The target is a bacterial ParB/Sulfiredoxin domain-containing protein.

Target sequence: MEQKYQIGTISGKIIWDVEKIQKDISQYVIKEYNTFQLLEENPFYGNEQYAMSTDISIPLIVVELKKGKEKLIDGNHRLFKANKSGHKTIAAHYLSEEEHKKYIVEYDEKLYEKIVEEF

Starting nanobody, numbered sequentially along the chain: QVQLQESGGGLVQAGGSLRLSCAASGRTLNNFIMGWYRQAPGKERELVATIDSKGRTLYADSVRGRFTIARDNAKNTVYLQMNSLNPEDTAVYYCNAKPIFSRIDEEPDYWGQGTQVTVSS

Modelled complex:
């Protein structure tokens, strides 16, 4: 099963191959995030009951879309559980702008810049 | 889950106007690109208009200047104002919601059931 995450604007979509990121995950630094703030910036719309069964010890995946703008692309259920369970911080692997782009399906630089600006 | 319900279709004479509504339930529209599509008998479904969460719009060339898409976040509703209707606008009109972020395998686009618009000459 391929895991892919997308964001979209009126101009199109950015799609990450999350499974491929996970195969390389040990290359990427882990950062600690404020759980409440990260959840505010990345709202949860999934199944809450299922989320409570997830393993929050597995770090999330956050990418830098551009300087000063980050996006959670894996671990939405774990983030929800961590917040609900009162954990003040949560760990995430961090991929810089240069690092995450190689995992974008059909990467196009002009489209990427336009979507990130619109998002 | 999001449910979309269209209303406002009907029979109208050429040159007339209709306003379609699409009421969303389950989630707020802030996280969706909303759109109207239409399908005439024997034709493929085609884009009519889209609007993003920031109010930016896109229109099909065939409706530009005649149709206006708008959103009302307080009512969780998107509208399509259709002016200067002609018989070629006759179709079933569908509301569409595209998530602005998702795991692709978990959340497809959402569609309404459609509302018939018939323009008589």
């Amino acid at each position: 099963m391929e895991q892919k995450y997308q964001i979209g604007t009126i101009s199109g979509k950015i799609i990450w191959d999350v499974e491929k990121i996970q195969k390389d995950i040990s290359q990427y630094v882990i950062k600690e995030y404020n759980t409440f703030q990260l959840l505010e910036e990345n709202p949860f719309y999934g199944n809450e009951q299922y989320a409570m069964s997830t393993d929050i010890s597995i770090p999330l995946i956050v990418v830098e879309l551009k300087k000063g703008k980050e996006k959670l692309i894996d671990g939405n259920h774990r983030l929800f559980k961590a917040n609900k369970s009162g954990h003040k911080t949560i760990a995430a692997h961090y991929l810089s702008e240069e690092e995450h782009k190689k995992y974008i399906v059909e990467y196009d630089e002009k489209l990427y810049e336009k979507i990130v600006e619109e998002f | 889950q999001v449910q979309l319900q269209e209303s406002g279709g009907g029979l109208v004479q050429a040159g007339g106007s209709l306003r379609l509504s699409c009421a969303a339930s389950g989630r707020t529209l802030n996280n969706f690109i909303m759109g109207w599509y239409r399908q005439a008998p024997g034709k493929e479904r085609e884009l009519v208009a889209t609007i993003d969460s920031k109010g930016r719009t896109l229109y099909a060339d065939s409706v530009r200047g005649r149709f206006t898409i708008a959103r009302d976040n307080a009512k969780n509703t998107v509208y399509l104002q259709m002016n200067s209707l002609n018989p070629e606008d006759t179709a079933v009109y569908y509301c569409n919601a595209k998530p602005i972020f998702s795991r692709i395998d978990e959340e497809p686009d959402y569609w309404g059931q459609g509302t018939q618009v018939t323009v008589s000459s």

All structures and effects described here are computational predictions, without experimental confirmation.

Round 1 combines two binder mutations, Leu58Phe and Asp105Val. Leu58 in CDR2 rests against the target's Ile10, while Asp105 in CDR3 only grazes its Met1. The predicted interface is far worse than that of the baseline, the best design so far. No reliable pose emerges, and the loss cannot be assigned to either mutation.

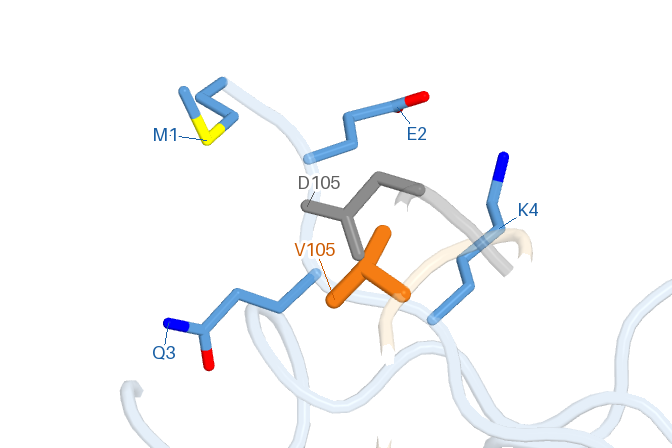
Asp105Val, laid onto the earlier design's pose near target Met1 to Lys4, with the old side chain gray, the new one orange and target residues blue. Throughout, dashed lines are the polar contacts of just the one model drawn; some don't hold up in repeat predictions, and the text doesn't count them.

Round 2 tests Phe101Leu in CDR3, where the ring lies against the target's Tyr5, Ile7, Tyr45, Lys71 and Phe119. The variant is predicted to bind far more loosely and cannot be placed with confidence. Leucine is still hydrophobic, so the site probably needs the size or flat face of the ring.

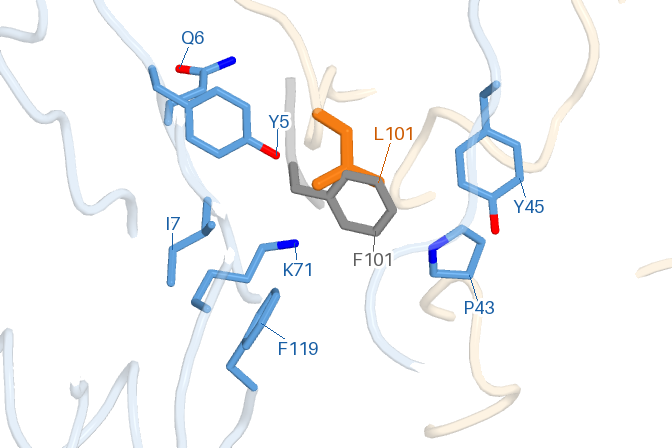
Phe101Leu among target Tyr5, Ile7, Tyr45, Lys71 and Phe119.

Round 3 introduces Asp105Trp at the binder's slight contact with target Met1. After this mutation, the expected affinity is lower. The pose is uncertain, leaving open whether the added bulk or the lost charge matters.

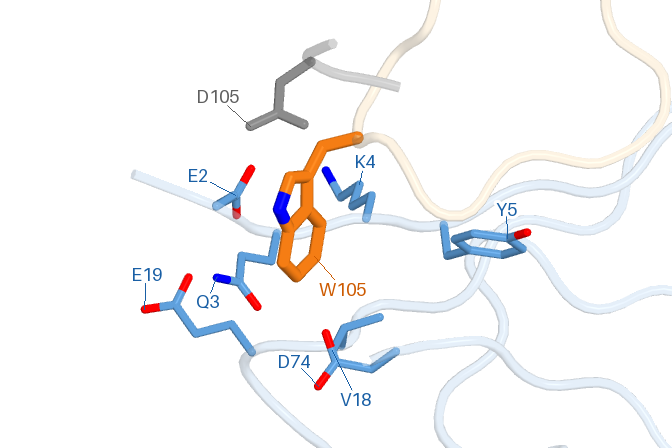
Asp105Trp, laid onto the earlier design's pose near target Glu2 to Tyr5.

Round 4 pairs Asn31Asp in CDR1 with Asp52Trp in CDR2. Asn31 packs against and hydrogen-bonds to the target's Tyr45, and Asp52 brushes its Ile10. Set against the baseline, the variant is a far weaker predicted binder. With no dependable pose, either the new charge or the replacement of aspartate by a large ring could be responsible.

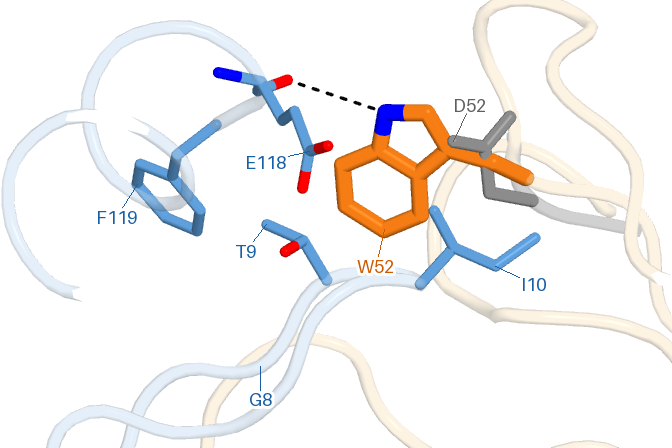
Asp52Trp near target Gly8, Thr9, Ile10, Glu118 and Phe119.

Round 5 makes Arg56Asn in CDR2. The arginine lies along the target's Glu118 and hydrogen-bonds to its backbone. The modelled interface is worse, and the binder's placement is unresolved. Asparagine may be too short to reach the same partner.

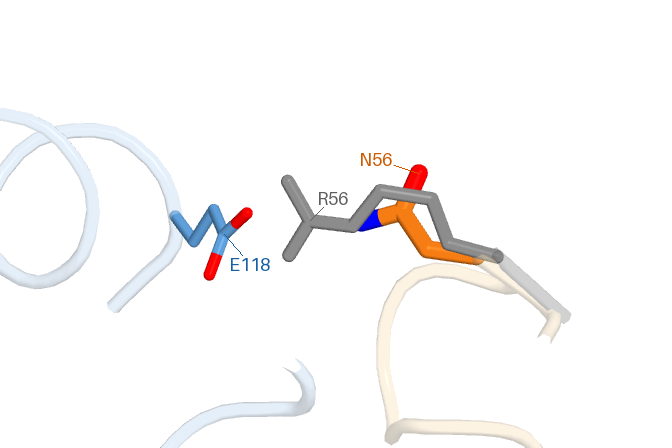
Arg56Asn beside target Glu118.

Round 6 tests Ser102Asp in CDR3. The serine forms both a backbone-to-backbone and a side-chain hydrogen bond with the target's Gln6. The variant is computed to bind far more loosely, again without a trustworthy pose. A larger, charged group plausibly fits badly where two backbones meet.

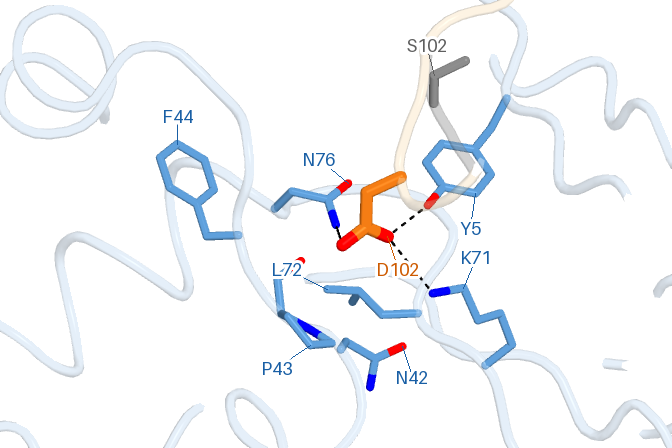
Ser102Asp with target Tyr5, Asn42, Pro43, Phe44 and Lys71.

Round 7 introduces Thr50Ala in CDR2, at a marginal contact with the target's Ile10. The predicted affinity is higher, and the variant becomes the baseline. Alanine touches Ile10 just as lightly, so the contacts do not explain the gain.

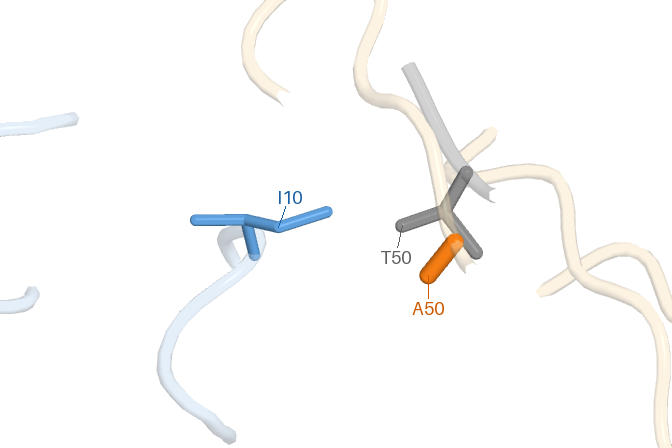
Thr50Ala beside target Ile10.

Round 8 combines Ser102Ala and Ile104Val in CDR3. Ser102 bonds to the target's Gln6, while Ile104 pairs with the backbone of its Lys4 and packs against Lys4, Gln6 and Ile15. The variant is a roughly equivalent binder in the prediction, and the baseline stands. Both backbone bonds survive, although Ala102 lacks the side-chain bond, Val104 exchanges target Ile15 for Tyr5, and binder Arg103 leaves target Gln3. The serine hydroxyl thus appears dispensable.

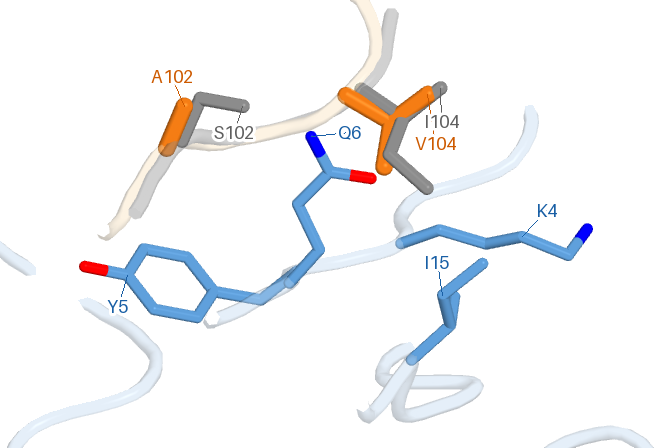
Ser102Ala and Ile104Val with target Lys4, Tyr5, Gln6 and Ile15.

Round 9 makes Asn31His, replacing the residue that hydrogen-bonds to and rests on the target's Tyr45. The computed interface is better, and the mutation is carried forward. Histidine keeps the packing without the hydrogen bond, suggesting that a ring suits the tyrosine surface. Binder Ile33 and Lys98 also gain contacts with target Ile10 and Lys13, respectively, while binder Lys54 loses its bond to the target's Glu118 backbone, so the benefit may not be wholly local.

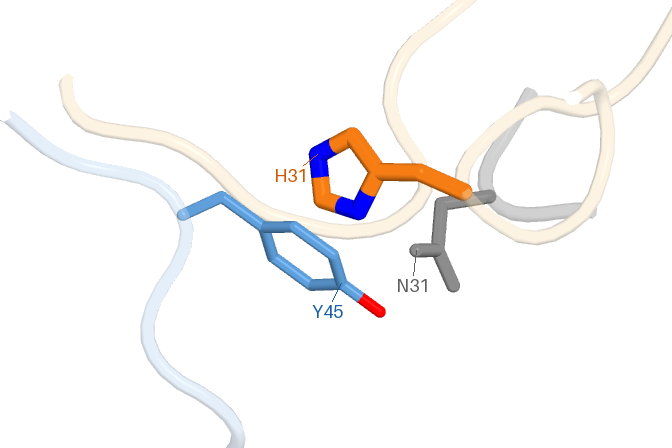
Asn31His beside target Tyr45.

Round 10 tests Asp52Ser, at a binder residue that now sits against the target's Ile10. The variant is predicted to bind far more loosely. Serine keeps that contact, but binder Ile33 loses Ile10, and target Lys13 loses both its packing with binder Lys98 and its salt bridge with binder Asp109. The aspartate may help position the surrounding loops.

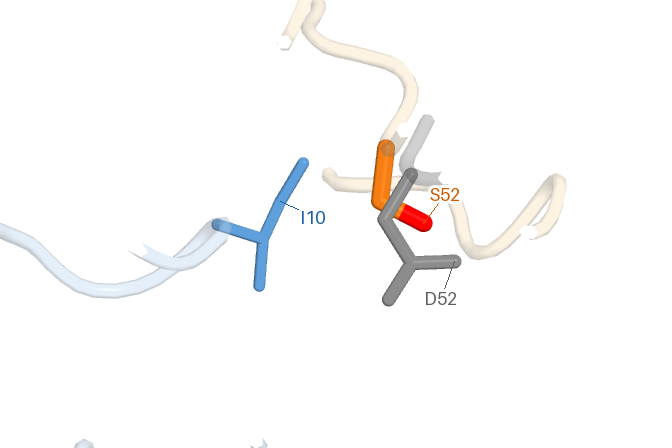
Asp52Ser beside target Ile10.

Round 11 introduces Ile104Val alone, shortening the side chain that meets the target's Lys4, Gln6 and Ile15. The expected affinity is about the same, and isoleucine is retained. Valine again holds the backbone bond to Lys4 and trades Ile15 for Tyr5, so either branched hydrophobic residue seems adequate.

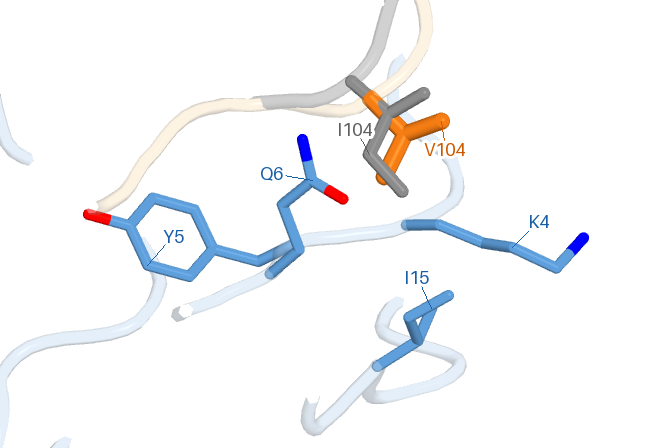
Ile104Val with target Lys4, Tyr5, Gln6 and Ile15.

Round 12 makes Arg103Thr in CDR3, where arginine lies across the target's Gln3 and Tyr5. Compared with the baseline, the variant is a weaker modelled binder. Threonine only skims target Lys4 and Tyr5, and probably lacks the length to cover this surface. Binder Lys98 moves away from the like charge of target Lys13, evidently without compensating.

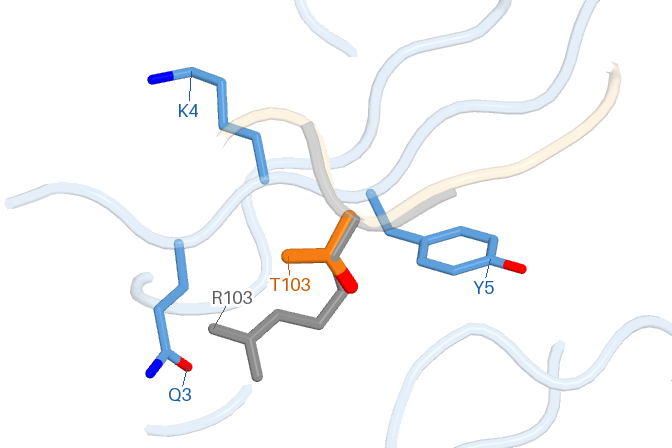
Arg103Thr with target Gln3, Lys4 and Tyr5.

Round 13 tests Phe101Lys, removing the ring from among the target's Tyr5, Ile7, Pro43, Tyr45, Lys71 and Phe119. The predicted interface is far worse. Lysine keeps only Tyr5 and Ile7 and brings a positive charge close to Lys71, although binder Ile100 gains a contact with Phe119. Since uncharged leucine also fares badly, the missing ring is the likely common cause, with repulsion an added cost here.

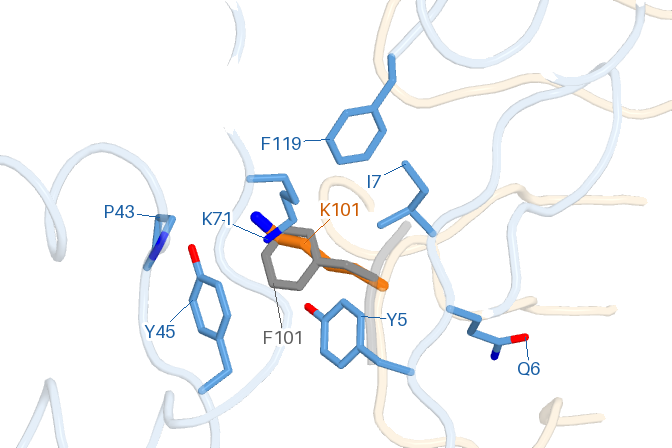
Phe101Lys among target Tyr5, Ile7, Pro43, Tyr45, Lys71 and Phe119.

Round 14 introduces Ser102Thr at the serine that bonds to the target's Gln6. The variant is expected to bind far more loosely. The backbone bond persists and binder Ile100 gains target Phe119, but the side-chain bond and the salt bridge from binder Asp109 to target Lys13 disappear. Because alanine is tolerated without a hydroxyl, crowding by threonine's branch is the more plausible explanation.

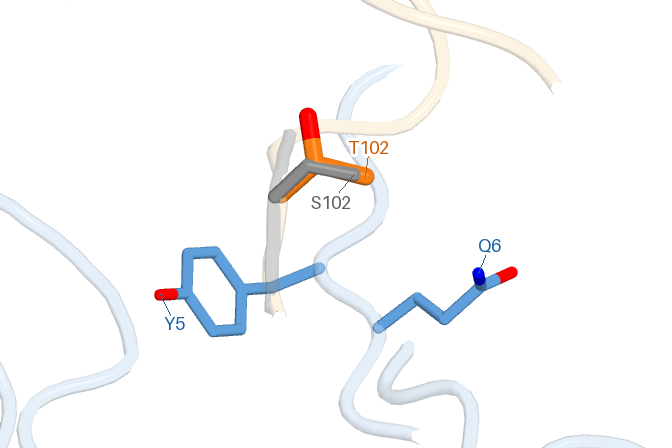
Ser102Thr beside target Tyr5 and Gln6.

Round 15 makes Glu106Asp in CDR3, where glutamate just reaches the target's His77. After the mutation, the computed affinity is lower. Aspartate has no stable target contact, and binder Ile33 and Lys98 part from target Ile10 and Lys13, while binder Lys54 regains the target's Glu118 backbone. The charge is unchanged, so reach or loop shape may matter.

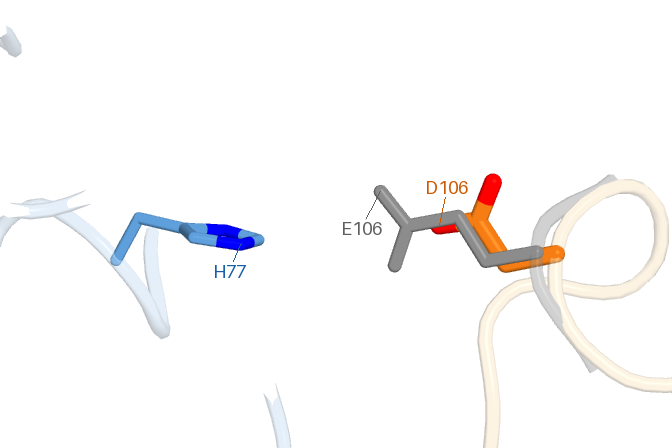
Glu106Asp near target His77.

Round 16 pairs Ile33Leu in CDR1 with Pro99Ala in CDR3. Ile33 packs against the target's Thr9 and Ile10, and Pro99 lightly touches its Gln6. The variant is a weaker predicted binder than the baseline. Leucine keeps both contacts, alanine makes no lasting one, and binder Lys98 withdraws from target Lys13. Losing proline could loosen CDR3, but the two effects cannot be separated.

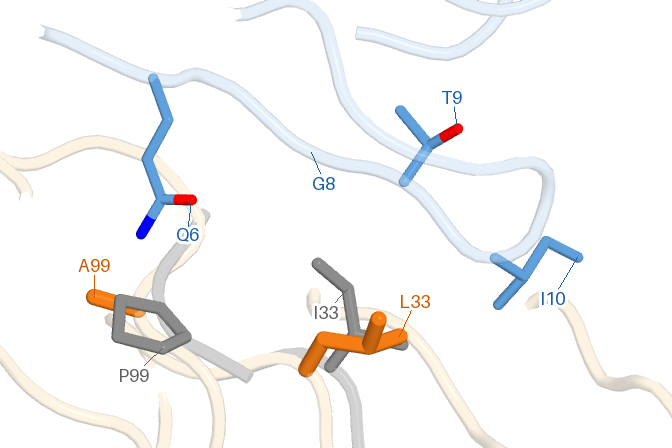
Ile33Leu and Pro99Ala with target Gln6, Gly8, Thr9 and Ile10.

Round 17 tests Arg56Tyr, where the arginine now touches the target's Ile10 and Glu118. The modelled interface is worse. Tyrosine loses Glu118 and scarcely meets Ile10, which binder Ile33 also leaves, although binder Lys54 bonds to the Glu118 backbone. Together with the asparagine result, this suggests a preference for a long, flexible, positive side chain beside the glutamate.

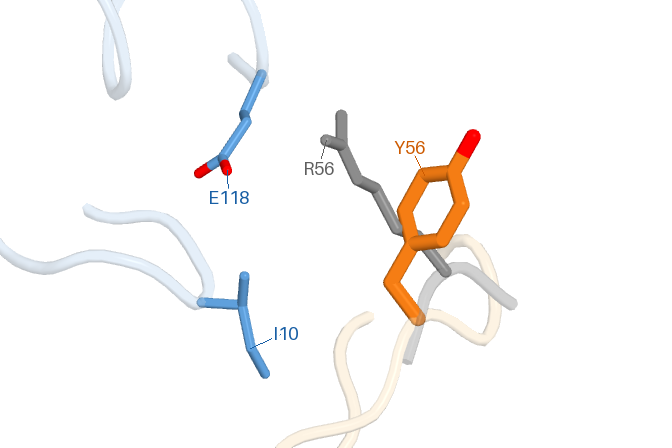
Arg56Tyr with target Ile10 and Glu118.

Round 18 combines Ser53Arg in CDR2 with Ser102Gly. Ser53 has no persistent target contact, whereas Ser102 bonds to the target's Gln6. The variant is predicted to bind more tightly and becomes the baseline. Arg53 likewise makes no steady contact, Gly102 keeps the backbone bond, and binder Lys98 and Asp109 both lose target Lys13. Glycine fits the apparent shortage of room at position 102, but neither mutation can be credited alone.

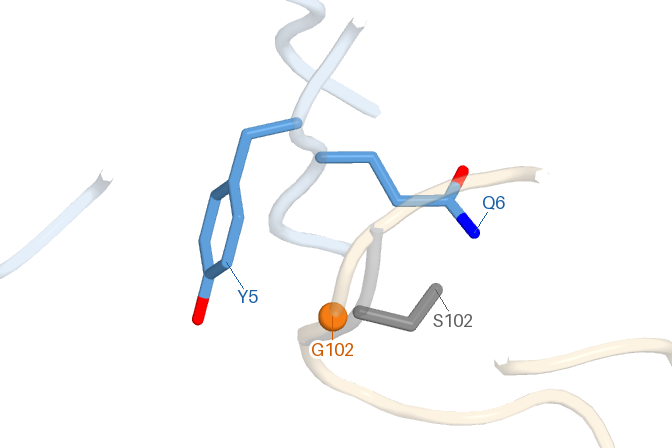
Ser102Gly beside target Tyr5 and Gln6.

The best design overall carries Thr50Ala, Asn31His, Ser53Arg and Ser102Gly. It is predicted to bind far better than the starting nanobody, with moderate confidence in the modelled interface.

Final sequence: QVQLQESGGGLVQAGGSLRLSCAASGRTLNHFIMGWYRQAPGKERELVAAIDRKGRTLYADSVRGRFTIARDNAKNTVYLQMNSLNPEDTAVYYCNAKPIFGRIDEEPDYWGQGTQVTVSS

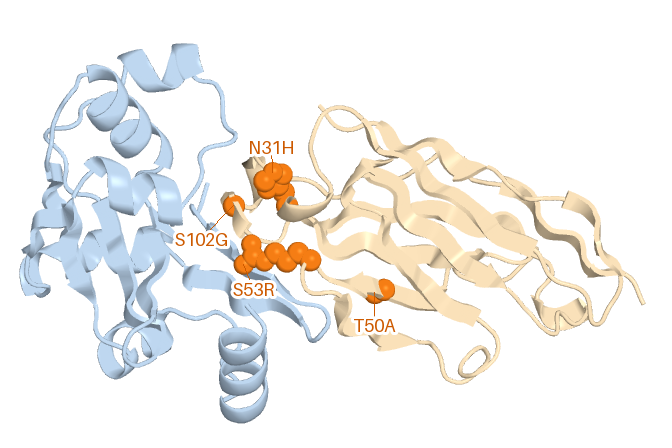
The final complex, with the target pale blue, the binder pale orange and the side chains that differ from the start as orange spheres.

The predictions favor a binder whose CDR3 runs along the target's N-terminal strand, with binder positions 100, 102 and 104 pairing with the backbone of target Gly8, Gln6 and Lys4. Position 101 is best served by phenylalanine, which fills the site around the target's Tyr5, Ile7, Tyr45 and Phe119. Position 102 favors a very small residue, 103 the long arginine, and 104 either isoleucine or valine. Around this core, the preferred binder has His31 against target Tyr45, Arg56 reaching target Glu118, and Ala50 and Asp52 near target Ile10. The predictions argue against removing the ring at 101, placing a branched or charged residue at 102, introducing tryptophan at 105, or giving up the binder's Asp52, Arg56 or Glu106.